Reshaping a nanobody against a cyanobacterial CdiI domain protein

The target is a CdiI immunity protein domain-containing protein from Cyanobacteriota, and the sequence used here may be just one domain of it. The site spans helices, strands and loops, with acidic side chains lying beside a patch of aromatic and aliphatic ones.

Target sequence: MTAFLEAFWHGEGIGDGGDLEEALQAYVEVKPDDDDWPAACAAEGAEPRIERFASFEAYLDNEDALEVIPVSAQMIVDALAQRSA

Starting nanobody: QVQLVESGGGMVQPGGSLRLSCAASGFTFSRYMMAWVRRAPGKGPEWVSTISAYRGTTYYADSVKGRFTISRDNAKNTLYLQMNSLKPEDTALYYCARHNSGYGRLLDPGGAYWGQGTQVTVSS

This is the structural model for those sequences.
């Protein structure tokens, strides 16, 4: 089973992936050169989150996400470091 | 402006193969999930296959699993669909699609940018 994950920021989908590491790159790509971006992205009212679906078809059929994963500034920092390595 | 141009369609006999291409421009191709969607005569759109942006995770409709292979070449801004073991029921106009996250699901109105399509006809 191949999961599908969609990343949200300010209630809008901004990217996706087949696992958490891939979906987190959506946040990194918004401002890849801004050292303050992870904290700003995760601050007040933005509510970055990743929704995980059982499959792409579950997502396509508007089934509920199996899991809603709040995204922290640290998670974005780690994803940025991975991209830069 | 987002542009998606499909090519590679044609007529083949049952059991034949075709490879579709989609040339993308006007956006950063490597950032976006891409899909193939088909529309048979007189029918609504049917999702065929999807490939994710970063790791190229692939998804297939049950009707094409094992016969079709989606792939992408980010250096060439090109999406592909290799279609093997073609059947008459695969006859359709095939569209390349870029998902518009935040505007609904792939098949919803406004949920994707579409190309003009390339015709695939599987007939004896």
């Amino acid at each position: 089973m191949t999961a599908f994950l969609e990343a949200f920021w300010h209630g809008e989908g901004i990217g996706d992936g087949g696992d958490l590491e891939e979906a987190l790159q959506a946040y990194v790509e918004v401002k890849p050169d801004d050292d303050d971006w992870p904290a700003a992205c995760a601050a007040e009212g933005a509510e970055p989150r990743i929704e995980r679906f059982a499959s792409f078809e579950a997502y396509l059929d508007n089934e509920d996400a199996l899991e809603v994963i709040p995204v922290s500034a640290q998670m974005i920092v780690d994803a940025l470091a991975q991209r830069s390595a | 402006q987002v542009q998606l141009v499909e090519s590679g369609g044609g007529m083949v006999q049952p059991g034949g193969s075709l490879r579709l291409s989609c040339a993308a421009s006007g956006f950063t191709f490597s950032r976006y999930m891409m899909a193939w969607v088909r529309r048979a005569p007189g029918k609504g759109p049917e999702w065929v296959s999807t490939i994710s942006a970063y790791r190229g995770t692939t998804y297939y409709a049950d009707s094409v699993k094992g016969r079709f292979t989606i792939s992408r070449d980010n250096a060439k801004n090109t999406l592909y669909l290799q279609m093997n073991s073609l059947k008459p029921e695969d006859t359709a106009l095939y569209y390349c699609a870029r998902h518009n996250s935040g505007y609904g699901r792939l098949l919803d109105p406004g949920g994707a940018y579409w190309g003009q399509g390339t015709q695939v006809t599987v007939s004896s």

Every structure and outcome here is computed, and none is measured. Numbering runs sequentially along each chain and follows no antibody scheme. Each design is made from the best so far, called the parent, and replaces it only if predicted to bind better.

What happens with Y to D at position 54 in CDR2, together with L to Y at position 107 in CDR3? The result is a predicted loss, with no reliable pose. In the parent, Y54 lies against target E22, Q25 and E29, while L107 grazes target L60. An aspartate among glutamates may be repelled, but the two changes cannot be separated.

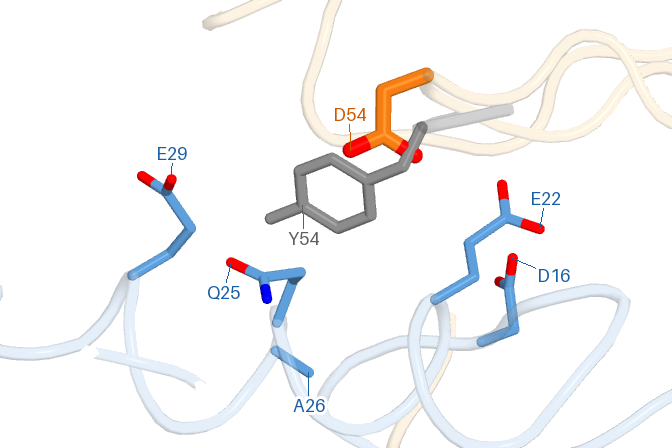
Y to D at position 54 is overlaid on the parent's pose, with the old side chain gray, the new one orange, and target residues including E22, Q25 and E29 blue. Throughout, dashed lines are the polar contacts of just the one model drawn; a bond that most other predictions lack is treated as absent in the text.

How about R to K at position 55 in CDR2, with G to T at position 102 in CDR3? Predicted binding is about the same. Lysine keeps the positive charge and arginine's salt bridges to target D19 and E21, and position 102 still only brushes the target.

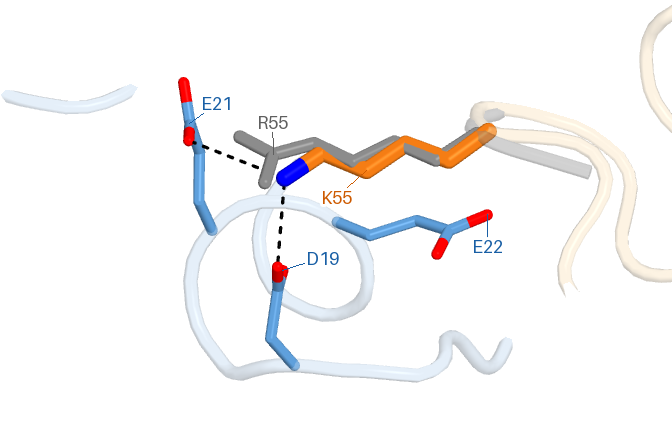
R to K at position 55 is shown with target D19, E21 and E22.

What if R to K at position 55 comes instead with T to F at position 50 in CDR2? This design is predicted to bind worse and cannot be placed with confidence. Since the lysine is tolerated in the previous design, suspicion falls on phenylalanine. Binder T50 already rests against target F56, probably leaving no room for a ring.

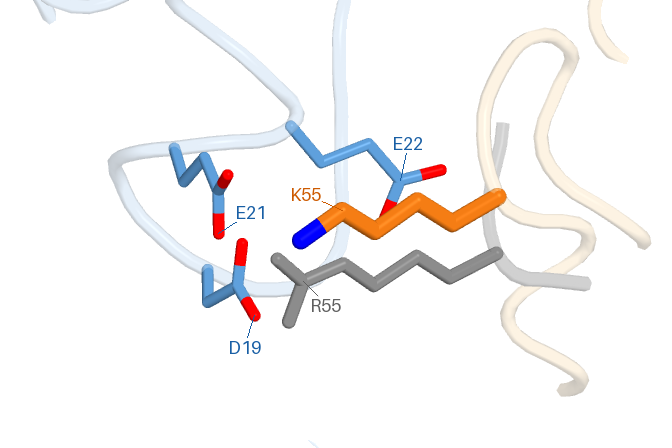
Target D19, E21 and E22 surround R to K at position 55.

How does S to H at position 52 in CDR2 fare? The predicted effect is negative, and the pose becomes uncertain. The parent's small serine hydrogen-bonds to target E22, in a space that may be too tight for histidine.

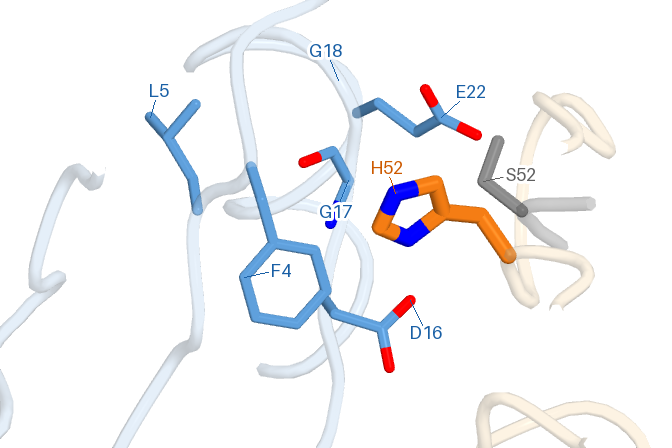
S to H at position 52 appears near target D16, G17, G18 and E22.

What does T to Y at position 57 in CDR2 do? It leaves predicted affinity about level. Threonine sits against target G18, whereas tyrosine meets target G17 and hydrogen-bonds to E22. Losses elsewhere, including the bond from binder S52 to that same glutamate, may cancel any benefit.

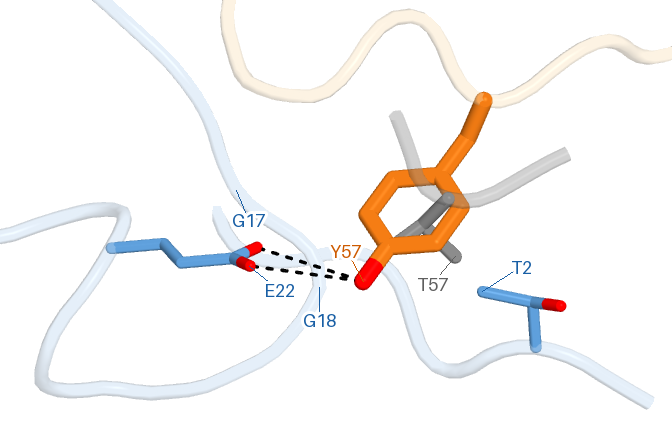
T to Y at position 57 is drawn with target T2, G17, G18 and E22.

And S to T at position 52? The predicted effect is neutral. Threonine keeps the hydrogen bond to target E22, suggesting that a small hydroxyl side chain suits this spot.

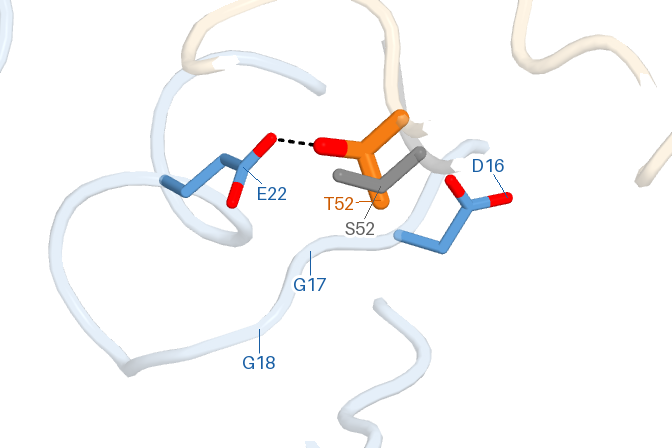
S to T at position 52 is shown beside target D16, G17, G18 and E22.

What follows from Y to S at position 54, with R to G at position 105 in CDR3? Predicted binding hardly moves. Serine gives up tyrosine's contacts with target E22, Q25 and E29. Glycine loses arginine's hold on target Y59, though its backbone bonds to target N62. The contacts do not explain why these losses cost so little.

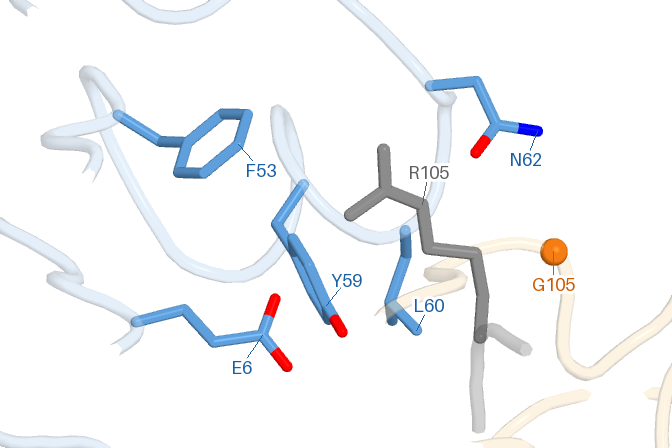
R to G at position 105 appears with target Y59, L60 and N62.

What comes of T to P at position 50? Neither a gain nor a loss is predicted. Proline is compact, like threonine, and keeps the contact with target F56, so size may matter more here than the hydroxyl.

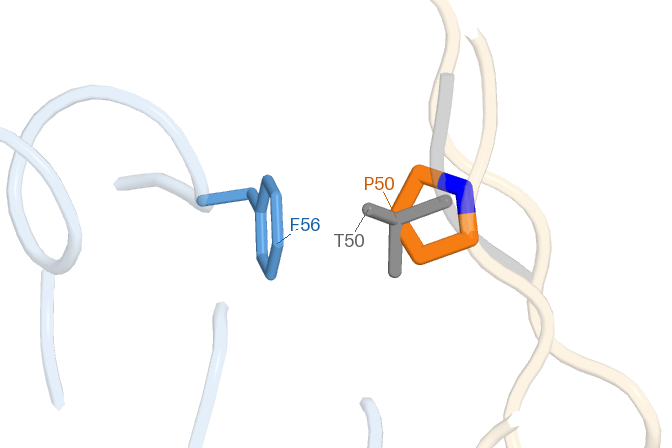
T to P at position 50 faces target F56.

How does H to Y at position 99 in CDR3 turn out? It is expected to reduce affinity, and no dependable pose emerges. The parent's histidine lies against target Y59 and hydrogen-bonds to it, a fit that the longer tyrosine may be unable to copy.

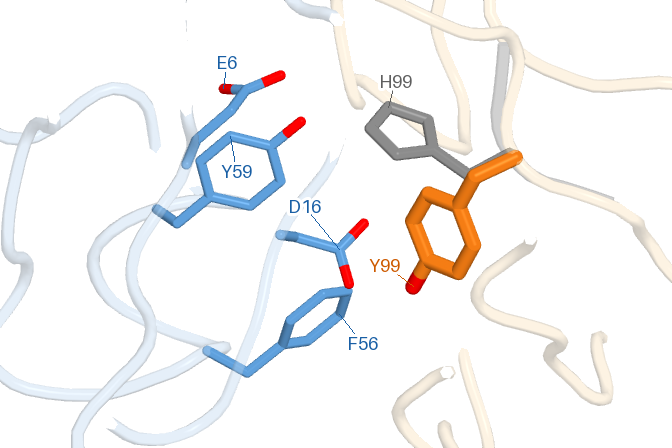
H to Y at position 99 is laid onto the parent's pose near target E6, D16, F56 and Y59.

What about A to E at position 53 in CDR2? This is a predicted loss, with the binder's placement in doubt. Alanine lightly touches target D16 and E22, so glutamate probably pushes both bulk and negative charge toward those acids.

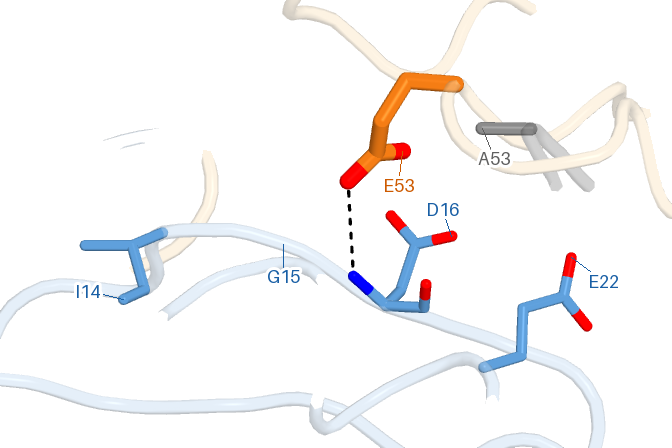
A to E at position 53 is drawn with target I14, G15, D16 and E22.

What is the effect of M to H at position 33 in CDR1? The design is predicted to bind worse and finds no convincing pose. Methionine nestles against target F4, D16 and F56. Its flexible, nonpolar chain plausibly fits there better than a rigid, polar ring.

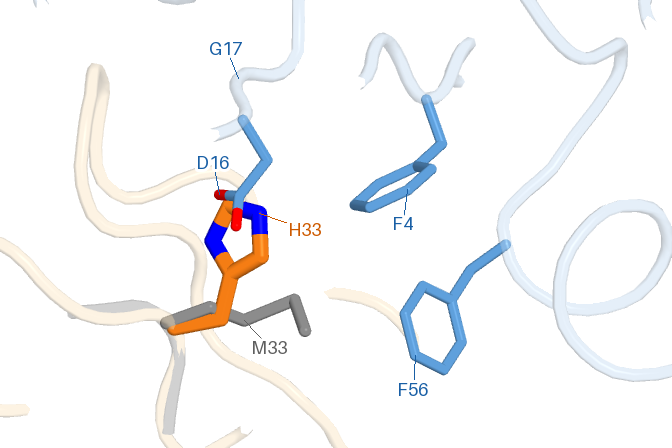
M to H at position 33 is overlaid on the parent's pose beside target F4, D16 and F56.

Where does P to E at position 109 in CDR3 lead? Predicted affinity stays much the same. Neither residue makes lasting contact with the target, although some contacts of binder M33, S52 and R55 drop away.

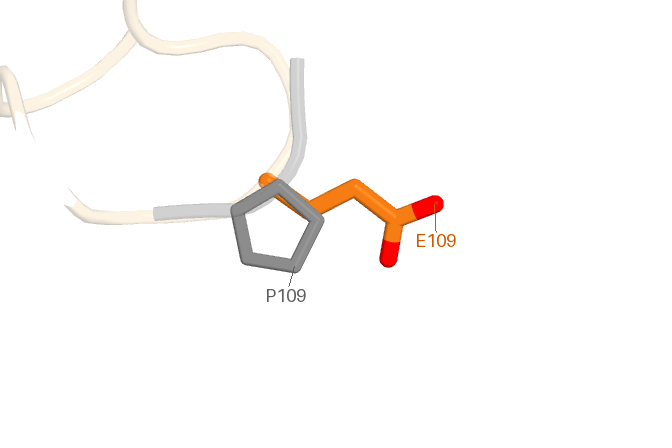
P to E at position 109 is shown with the parent laid onto the new pose and no target residue close enough to draw.

How does the binder respond to Y to N at position 59 in CDR2? The predicted effect is negative, leaving no trustworthy pose. Binder Y59 covers target T2, F4 and F56 and hydrogen-bonds to the backbone of target A3. Asparagine is probably too short to do both jobs.

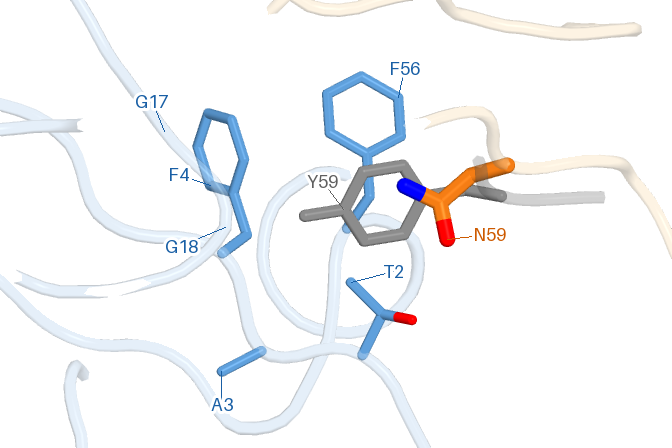
Y to N at position 59 appears with target T2, A3, F4 and F56.

What happens with S to P at position 101 and L to F at position 107, both in CDR3? Together they bring a predicted gain, and this design replaces the starting nanobody as parent. Position 101 shifts its contact from target G13 to I14, and phenylalanine settles against target L60, which leucine only grazes. Better nonpolar packing is a plausible cause, though neither change can take the credit alone.

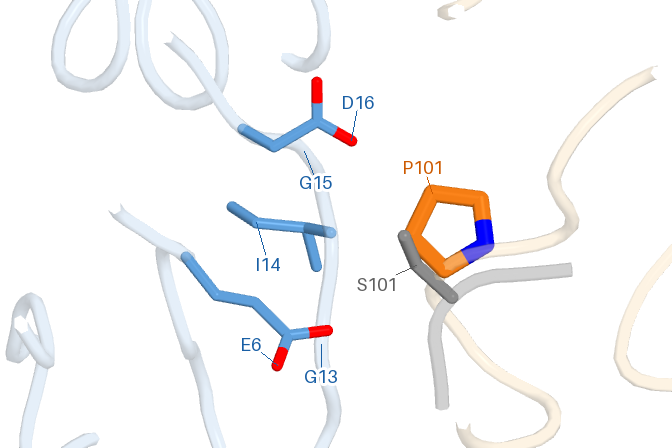
S to P at position 101 is shown along target G13, I14, G15 and D16.

What does P to Y at position 101 then do? It is expected to enhance affinity, and it is carried forward. Where proline rests on target I14, tyrosine stretches along the target strand from G13 to D16 and hydrogen-bonds to D16. The glycines there leave the backbone exposed, which likely suits a flat ring with a polar tip.

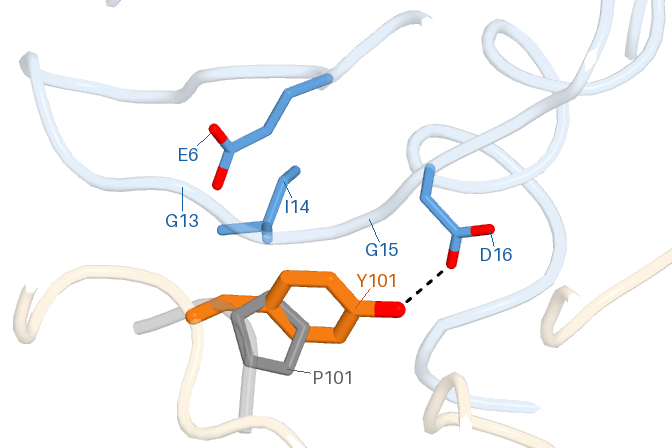
P to Y at position 101 is drawn with target E6 and G13 through D16.

How about Y to M at position 59, with R to H at position 105? The pair is predicted to bind worse. Methionine keeps the packing against target T2, F4 and F56 but loses the bond to the A3 backbone. Histidine touches target Y59 and L60 but lacks arginine's bond to the Y59 backbone and its contacts with F53 and N62. Since an earlier design tolerates glycine at 105, position 59 is the likelier cause, though it is not isolated here.

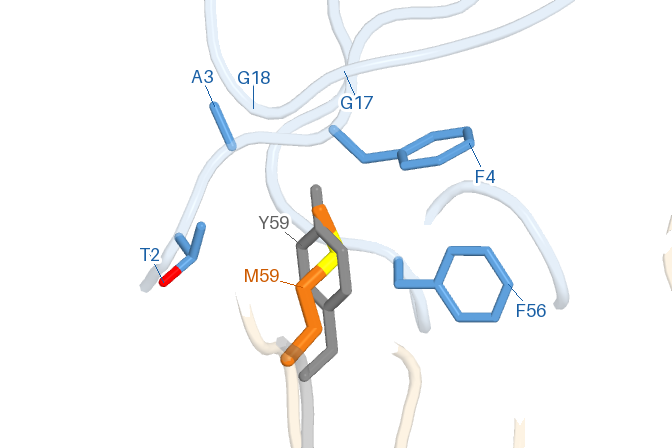
Y to M at position 59 sits beside target T2, A3, F4 and F56.

What comes of G to R at position 104 in CDR3? The predicted effect is positive, making this the new parent. Like glycine, arginine only skims target Y59, so its own contacts do not explain the result. Next door, binder Y103 now meets target F8 and hydrogen-bonds to target R49, while a few contacts elsewhere lapse. The change may work by reshaping the loop.

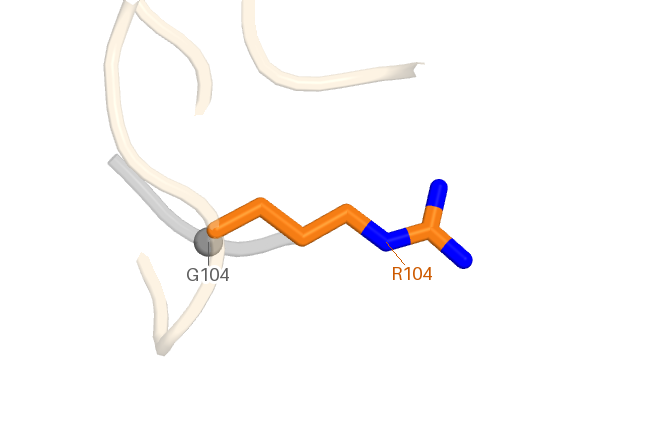
G to R at position 104 is shown with no target residue near enough to draw.

And L to Y at position 106 in CDR3? This change is expected to reduce affinity. Tyrosine keeps leucine's contact with target L60 and adds F56, but binder Y103 loses target F8 and R49, and binder R105 loses its bond to the backbone of target Y59. The larger ring may displace the loop, costing more than the new contacts return.

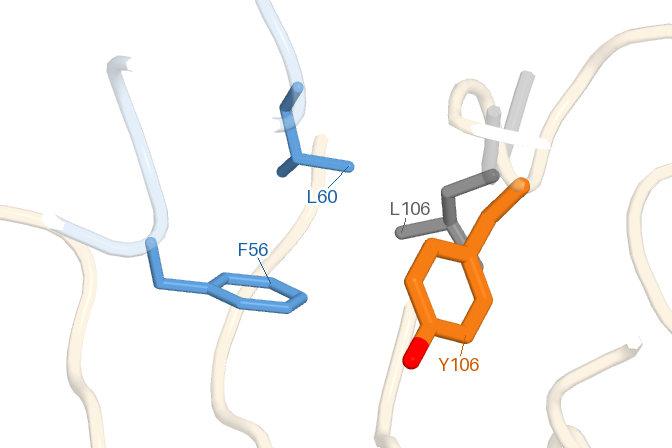
L to Y at position 106 appears with target F56 and L60.

What if Y to S at position 54 is paired with R to G at position 55? The design is predicted to bind better, and both changes stay. Serine trades tyrosine's packing against target Q25, A26 and E29 for a hydrogen bond to E22, while glycine gives up most of arginine's contact with that glutamate. The backbone of binder G56 now bonds to target E22, and binder T57 bonds to the backbone of target G18. Smaller residues may let CDR2 settle closer. The same serine brings no predicted gain in its earlier pairing, so context seems to matter.

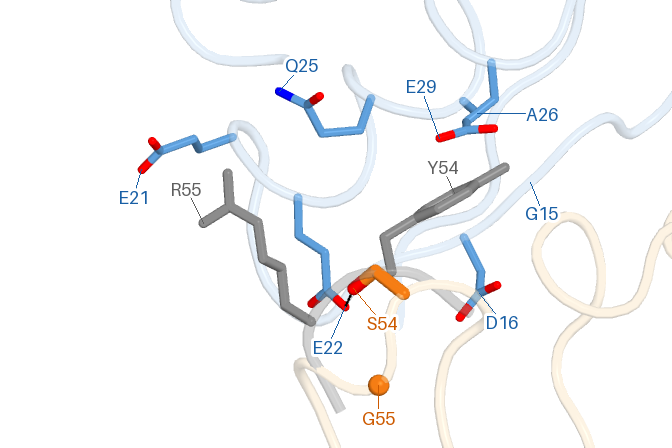
Y to S at position 54 and R to G at position 55 are drawn with target E21, E22, Q25 and E29.

This last design is the best overall, with a confidently modelled interface, and it is predicted to bind far better than the start. It carries S54, G55, Y101, R104 and F107.

Final nanobody: QVQLVESGGGMVQPGGSLRLSCAASGFTFSRYMMAWVRRAPGKGPEWVSTISASGGTTYYADSVKGRFTISRDNAKNTLYLQMNSLKPEDTALYYCARHNYGYRRLFDPGGAYWGQGTQVTVSS

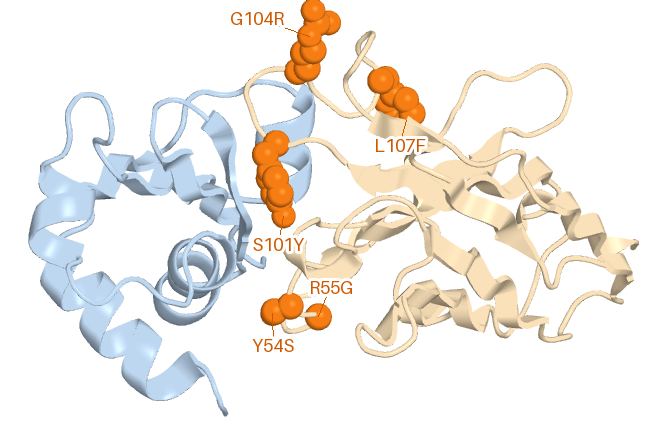
The whole final complex shows the target in pale blue and the binder in pale orange, with side chains that differ from the start as orange spheres.

The predictions favor a binder that covers target F4, F56, Y59 and L60 with well-fitted, largely nonpolar side chains. On the binder, that means flexible M33, framework W47, a compact residue at 50, H99, L106, and Y59 with both its ring and its hydroxyl. In CDR3 they favor tyrosine at 101 along the target's glycine-rich strand, and arginine at 104, which may help Y103 reach target F8 and R49. Phenylalanine at 107 is supported only as part of a pair. Around target E22, they favor a CDR2 of small residues that offer hydroxyl and backbone hydrogen bonds, as in S52, A53, S54, G55, G56 and T57.

The predictions disfavor acidic residues facing the target's acids, at binder position 53 and possibly 54. They also disfavor the rings tried at 33, 52 and 106, a larger ring at 99, probably a ring at 50, and the loss of the binder's tyrosine at 59.